Tuning a nanobody against UPF0122 protein BN85306380

The target is UPF0122 protein BN85306380, from Mycoplasmatota: MDTLEKNQRLNALYSIYQDLLTEKQRLYFNAYYLDDYSLQEVATLFQVSRNAVFDQLKKTEEHLVKFEDVLKLNEQKEKRKAYLTSYFETKDTDYLIKLKEMDEI

The starting binder, a nanobody numbered sequentially along its chain: QVQLQESGGGLVQPGGSLRLSCAASGSISSIPIMGWYRQPPGKQREWVATISSQGKTIYADSVKGRFAISRDNAKNTVYLQMNDLKPEDTAVYYCNAMSGRAKSWGQGTQVTVSS

In silico complex, binder last:
Amino acid sequence: MDTLEKNQRLNALYSIYQDLLTEKQRLYFNAYYLDDYSLQEVATLFQVSRNAVFDQLKKTEEHLVKFEDVLKLNEQKEKRKAYLTSYFETKDTDYLIKLKEMDEI
Amino acid sequence: QVQLQESGGGLVQPGGSLRLSCAASGSISSIPIMGWYRQPPGKQREWVATISSQGKTIYADSVKGRFAISRDNAKNTVYLQMNDLKPEDTAVYYCNAMSGRAKSWGQGTQVTVSS
């Protein structure tokens, strides 16, 4: 997965799971991924080493991936989008039935 | 926006158990994420446990194996069973519901673990 694709995936997971992170994890993620600061700029902002920022960001990425592995909310979101797209492309109402079944039970 | 009310807090000795309840003002069956957070004295609020609308659960490391979150959609209630309680578990416990960008918090229930 290239850097652009990785960042897009992490931002999607973050939009879903950010409240499960600590405040510090959110602040570092926001500065680096959303506000586009360099690792050194984040390090300066929070008065820590560049390696500490890198380590904290890596741990945060691992948490986001683990949350998705267990909860699957992004996967479900993408599946709903795929069923809806397939319905509009084919007009096969089985896709509408699949959408309905995902949210039942 | 759903309204949440926590109950079940209190004073308990170390090693004891409590069950917290979070009653919602409306249906929770379609709410994708509900969970428990806690704020220890003098500290920031921290995540404790989450349950999805599909019943999947995940826990903070500090509570794994001791706490169990569950969801009763028919009663519009989420529970936190807390076993083997420790003084470090002393906090105000908050219930949370998240649906897209909408977030709802309860007012909290105090749990105090002391000998």

All structures and outcomes here are computed predictions, and none has been checked by experiment.

What does K56F, in the binder's CDR2, do to the starting design?

Prediction: It comes out behind. The lysine only grazes the target's V70 and L71, whereas phenylalanine rests against V70, and the binder's K64 no longer sits near the target's like-charged K66. Both shifts look helpful, so the contacts do not explain the loss. The starting design remains the reference, the best so far, on which each round builds.

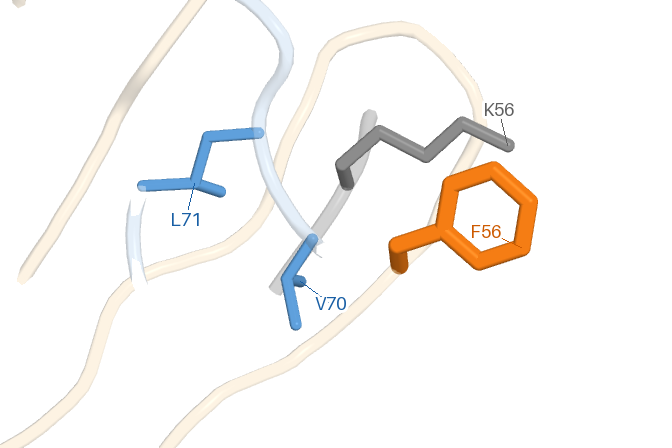
K56F near the target's V70 and L71, with the old side chain gray, the new one orange and target residues blue. The close-ups each come from a single predicted structure, whose polar contacts are dashed; only those that persist from model to model count as bonds in the text.

How does I58D, also in CDR2, fare?

Prediction: The variant is predicted to bind far worse. Isoleucine lies against the target's K66, F67, V70 and L71, a largely greasy helical patch. With aspartate, no reliable binding arrangement emerges, probably because burying a charge there is costly.

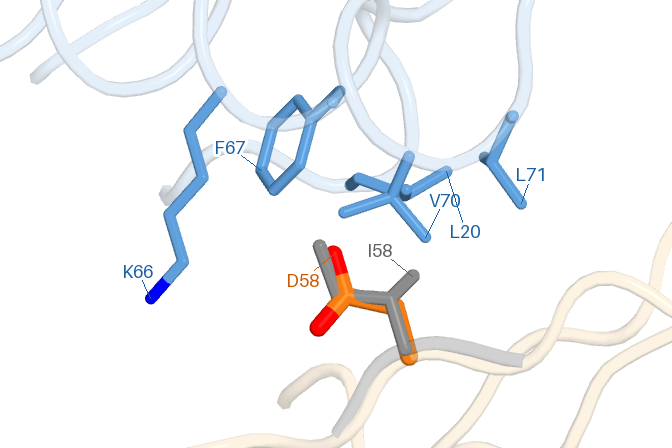
I58D, overlaid on the reference pose, with the target's L20, K66, F67, V70 and L71.

What happens with K103S in the binder's CDR3?

Prediction: This design falls behind the reference. Lysine forms a salt bridge with the target's D19, while the short, neutral serine makes no lasting contact. Losing that charge pair is the likely cost.

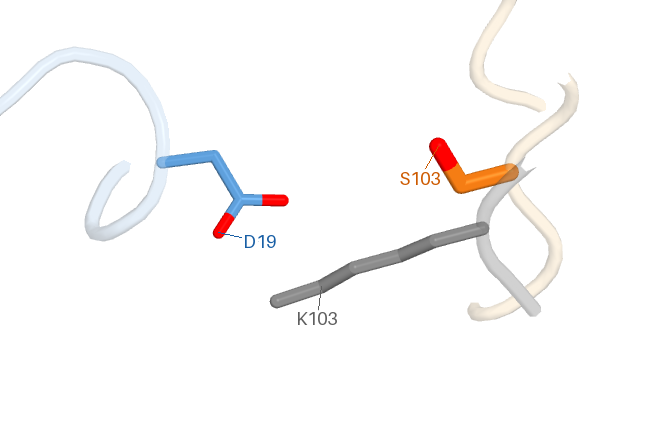
K103S beside the target's D19.

And if K103A is combined with T57S in CDR2?

Prediction: The pair comes out far behind. In the reference, T57 just brushes the target's V70 and K103 pairs with its D19; the variant cannot be placed with confidence. Alanine cannot form the salt bridge, which fits the previous round, but the blame cannot be divided between the changes.

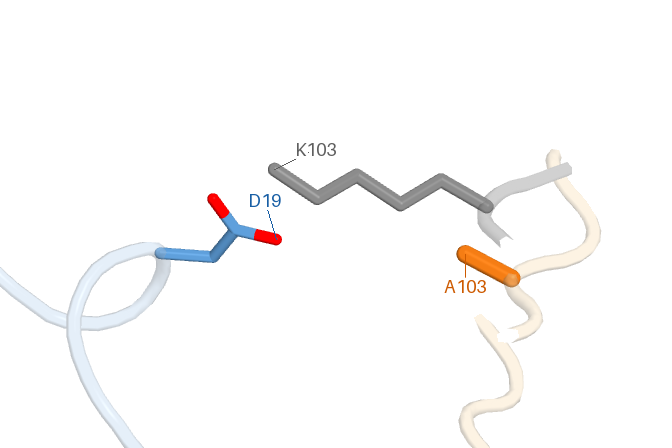
K103A beside the target's D19.

What comes of I33Y in the binder's CDR1?

Prediction: Binding is predicted to be much worse. Isoleucine sits against the target's L73, and with tyrosine the complex has no dependable pose. The large ring and its polar hydroxyl may not fit this hydrophobic spot.

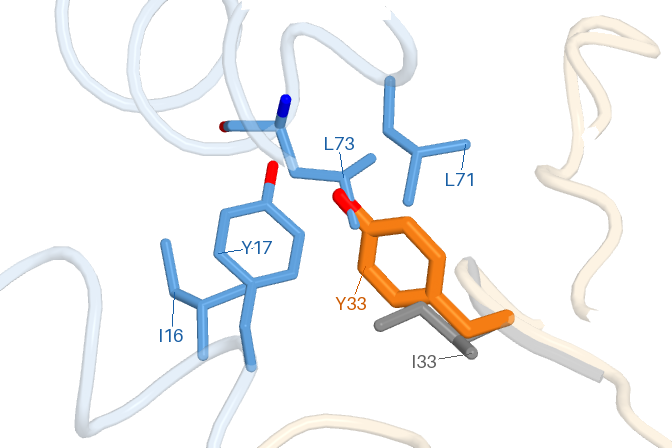
I33Y, overlaid on the reference pose, with the target's I16, Y17, L71 and L73.

How does the design respond to S53R in CDR2?

Prediction: It is predicted to bind better. Serine has no consistent partner, but arginine reaches the target's D103, lying against it and forming a salt bridge. That pairing appears to outweigh its closeness to the target's positively charged R80. S53R is kept, and this design becomes the reference.

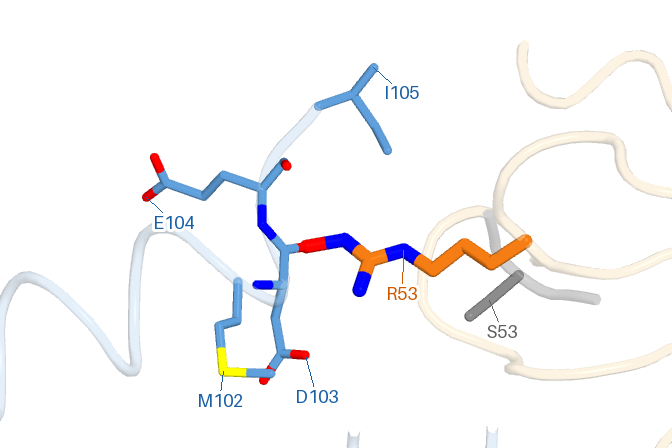
S53R with the target's M102, D103, E104 and I105.

What do S52A and T57Y, both in CDR2, do together?

Prediction: They finish about level with the reference. Before and after, position 52 only skims the target's L71 and position 57 its V70. Even the large tyrosine finds little to hold, suggesting that it lies at the rim of the interface. Neither change is kept.

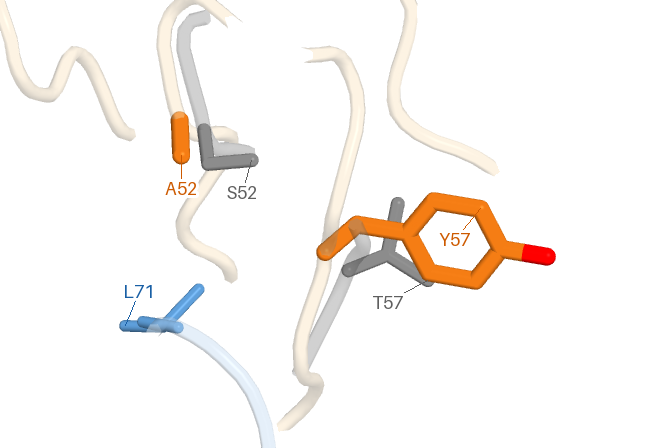
S52A and T57Y, with the target's L71.

What about S52N on its own?

Prediction: Predicted binding is essentially unchanged. Where serine hardly meets the target's L71, asparagine presses against it and hydrogen-bonds to its backbone. The new bond may merely repay the cost of taking polar groups out of water. Serine stays.

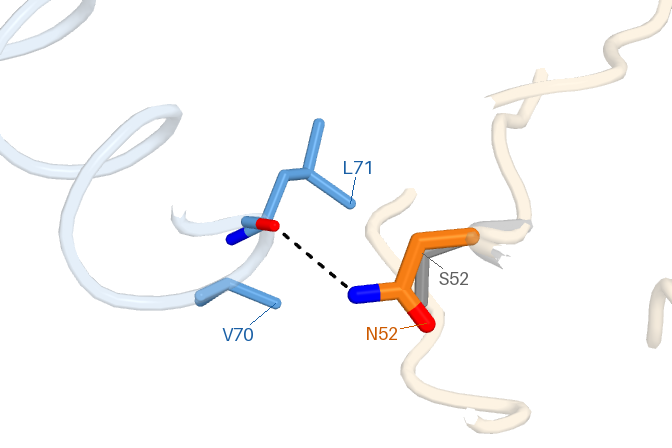
S52N near the target's V70 and L71.

Where does R53F, back at the CDR2 arginine, leave the design?

Prediction: Behind the reference. Phenylalanine gives up the salt bridge to the target's D103 and leans on I105 instead, while the binder's I33 picks up the target's L71. These hydrophobic contacts, even with the repulsion from R80 gone, seem not to replace the charge pair.

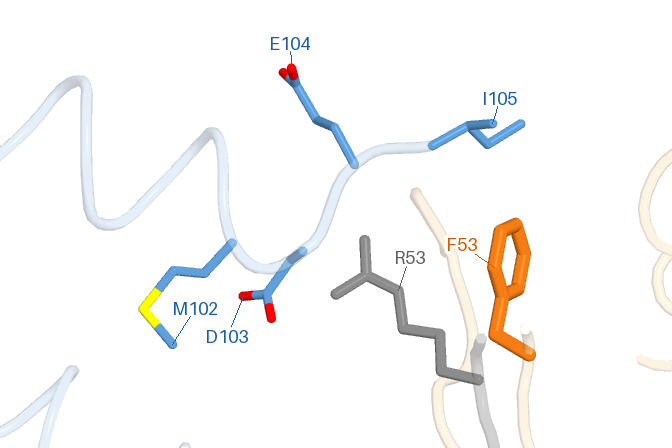
R53F with the target's M102, D103, E104 and I105.

What is the effect of I58L in CDR2?

Prediction: The two designs come out roughly even. Leucine keeps the contacts with the target's F67, V70 and L71 and drops the one with K66, which suggests that the hydrophobic trio matters more. The reference keeps its isoleucine.

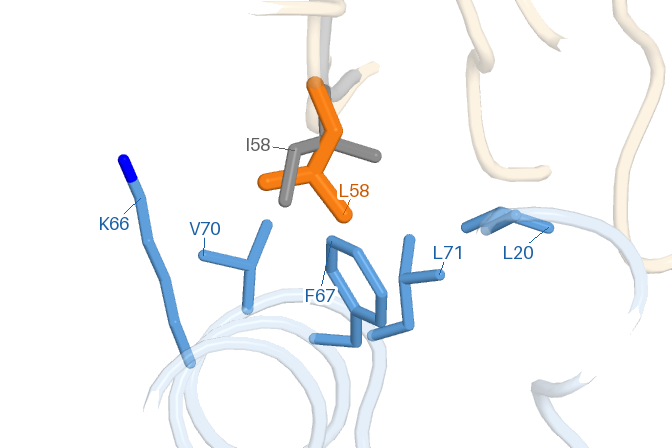
I58L with the target's L20, K66, F67, V70 and L71.

How do T50L and I58Y fare as a CDR2 pair?

Prediction: The result is predicted to bind far worse. The original threonine and isoleucine both touch the target's L71, and isoleucine also covers K66, F67 and V70. With both enlarged, no trustworthy pose is found. Crowding is plausible, though either change could be responsible.

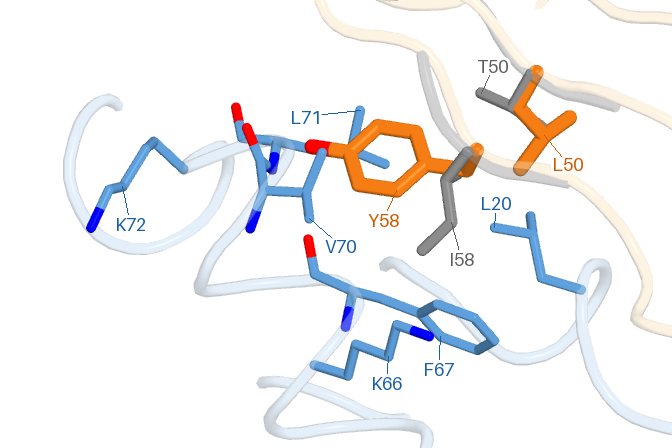
T50L and I58Y, overlaid on the reference pose, with the target's L20, K66, F67, V70, L71 and K72.

What happens when position 53 takes tryptophan, R53W?

Prediction: The design lands far behind. Like phenylalanine, tryptophan trades the salt bridge with the target's D103 for contact with I105. Its greater bulk may account for the steeper drop, and arginine stays.

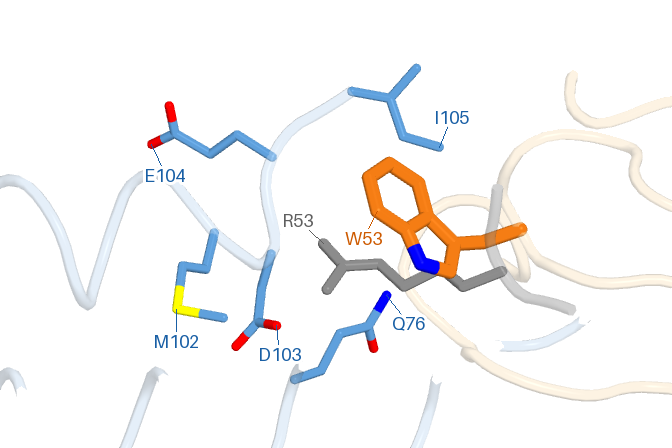
R53W with the target's Q76, M102, D103, E104 and I105.

What do the neighboring CDR2 changes T57K and I58M bring?

Prediction: Together they are predicted to bind much worse. Lysine loses threonine's faint touch on the target's V70, while methionine meets the same K66, F67, V70 and L71 as isoleucine. So small a shift in contacts does not account for the drop, and neither change is tested alone.

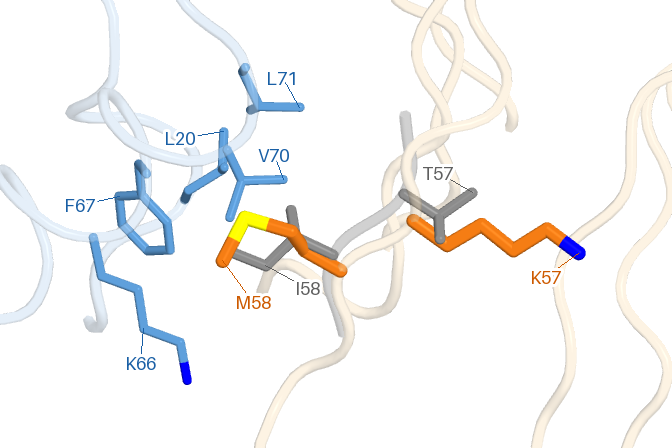
T57K and I58M, with the target's L20, K66, F67, V70 and L71.

How does I33L in CDR1 compare?

Prediction: It comes out ahead. Leucine keeps isoleucine's contact with the target's L73 and also reaches L71. The two side chains are the same size but branch differently, so the gain probably reflects shape, at a site where the bulkier tyrosine does poorly. I33L joins S53R in the reference.

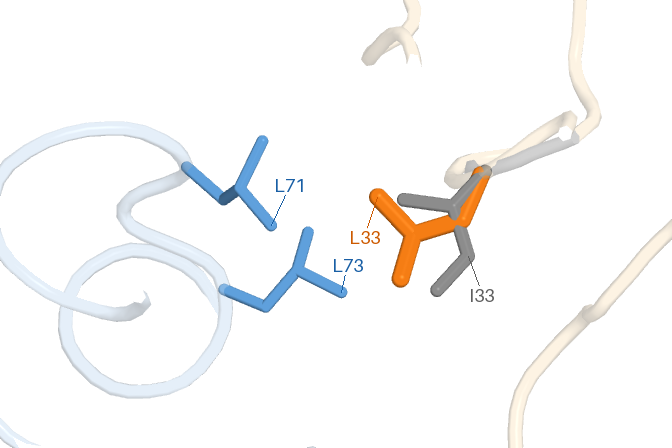
I33L with the target's L71 and L73.

What follows from G100R in the binder's CDR3?

Prediction: This variant is predicted to bind far worse. Glycine has no regular contact with the target, and arginine puts a positive charge near its R80. Unlike R53, it gains no salt bridge in return. Repulsion is a likely cause, though the loop may also need glycine's flexibility.

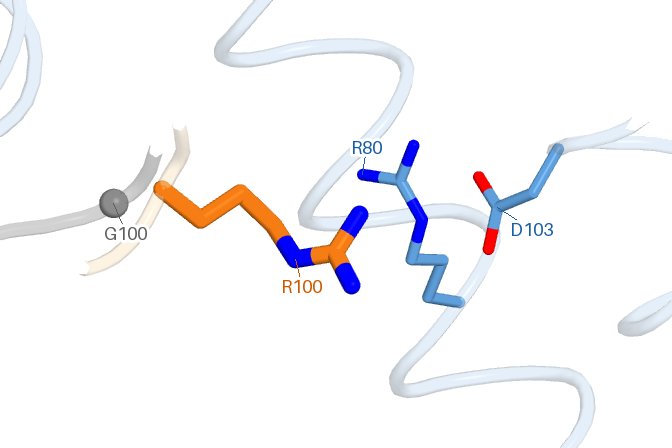
G100R near the target's R80 and D103.

What does S29A do in CDR1?

Prediction: It ties with the reference, more or less. Serine scarcely reaches the target's I105, and alanine has no stable contact, so there appears to be little to lose. The change is set aside.

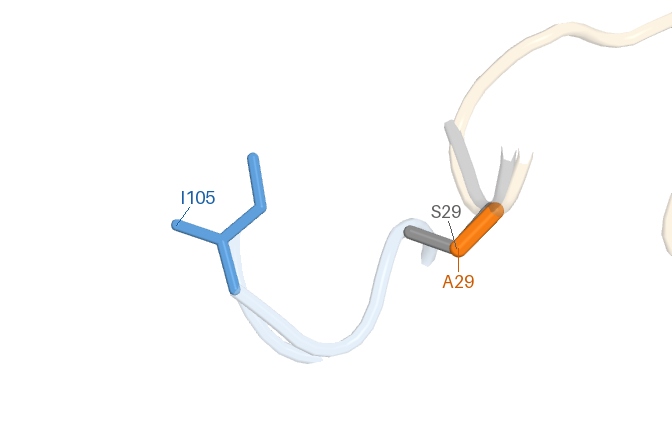
S29A near the target's I105.

And S29A together with I58V in CDR2?

Prediction: The combination is predicted to bind better. Alanine here grazes the target's I105, much as serine does. Valine holds F67, V70 and L71 but lets go of K66. Since S29A alone makes no clear difference, I58V is the likely source of the gain, at least alongside alanine. Leucine also drops K66 without benefit, so valine's compact shape may be what helps. Both changes are kept.

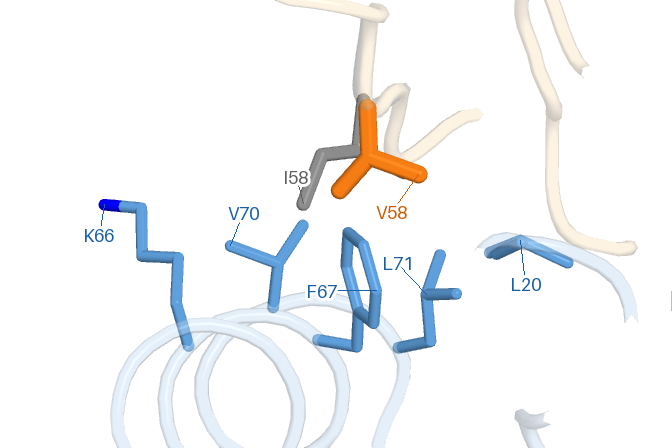
I58V with the target's L20, K66, F67, V70 and L71.

The best design overall carries S29A, I33L, S53R and I58V. It is predicted to bind far better than the starting nanobody, with a confidently modelled interface.

Its sequence: QVQLQESGGGLVQPGGSLRLSCAASGSIASIPLMGWYRQPPGKQREWVATISRQGKTVYADSVKGRFAISRDNAKNTVYLQMNDLKPEDTAVYYCNAMSGRAKSWGQGTQVTVSS

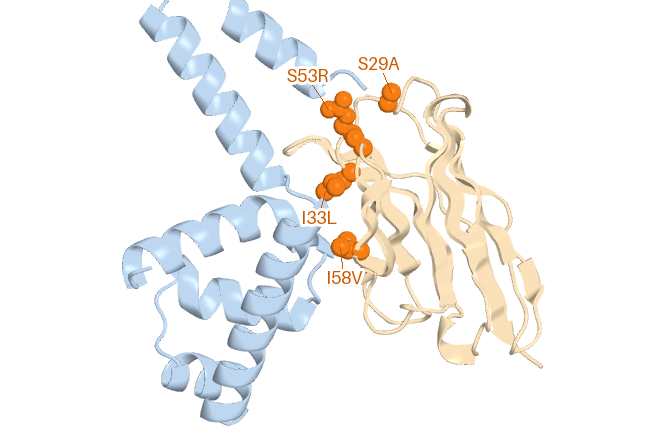
The whole final complex, with the target pale blue, the binder pale orange and side chains that differ from the start as orange spheres.

So what does this target want? The predictions favor modest, nonpolar side chains against its helical patch of F67, V70, L71 and L73. Valine at binder position 58 covers the first three, with isoleucine and leucine also workable. Leucine at 33 covers L73, although its extra contact with L71 is absent from the final model. The framework's W47 rests on the target's L20 and F67, its Y37 lies against D19, and its Q44 hydrogen-bonds to E23, but none of these three is varied.

The predictions also favor positive charges that have an acidic partner: the binder's K103 for the target's D19, and the binder's R53 for the target's D103. In the final model, R53 also hydrogen-bonds to the backbone of D103 and touches I105. The binder's K56, which ends up against the target's V70, does better than phenylalanine, while the changes tried at 29 and 52 make little difference.

The predictions argue against aspartate at 58, aromatic rings at 33, 53 or 56, removing the lysine at 103, and arginine at 100, where it faces the target's R80 unpaired. Tyrosine and methionine at 58 are suspect too, though each appears only alongside another change.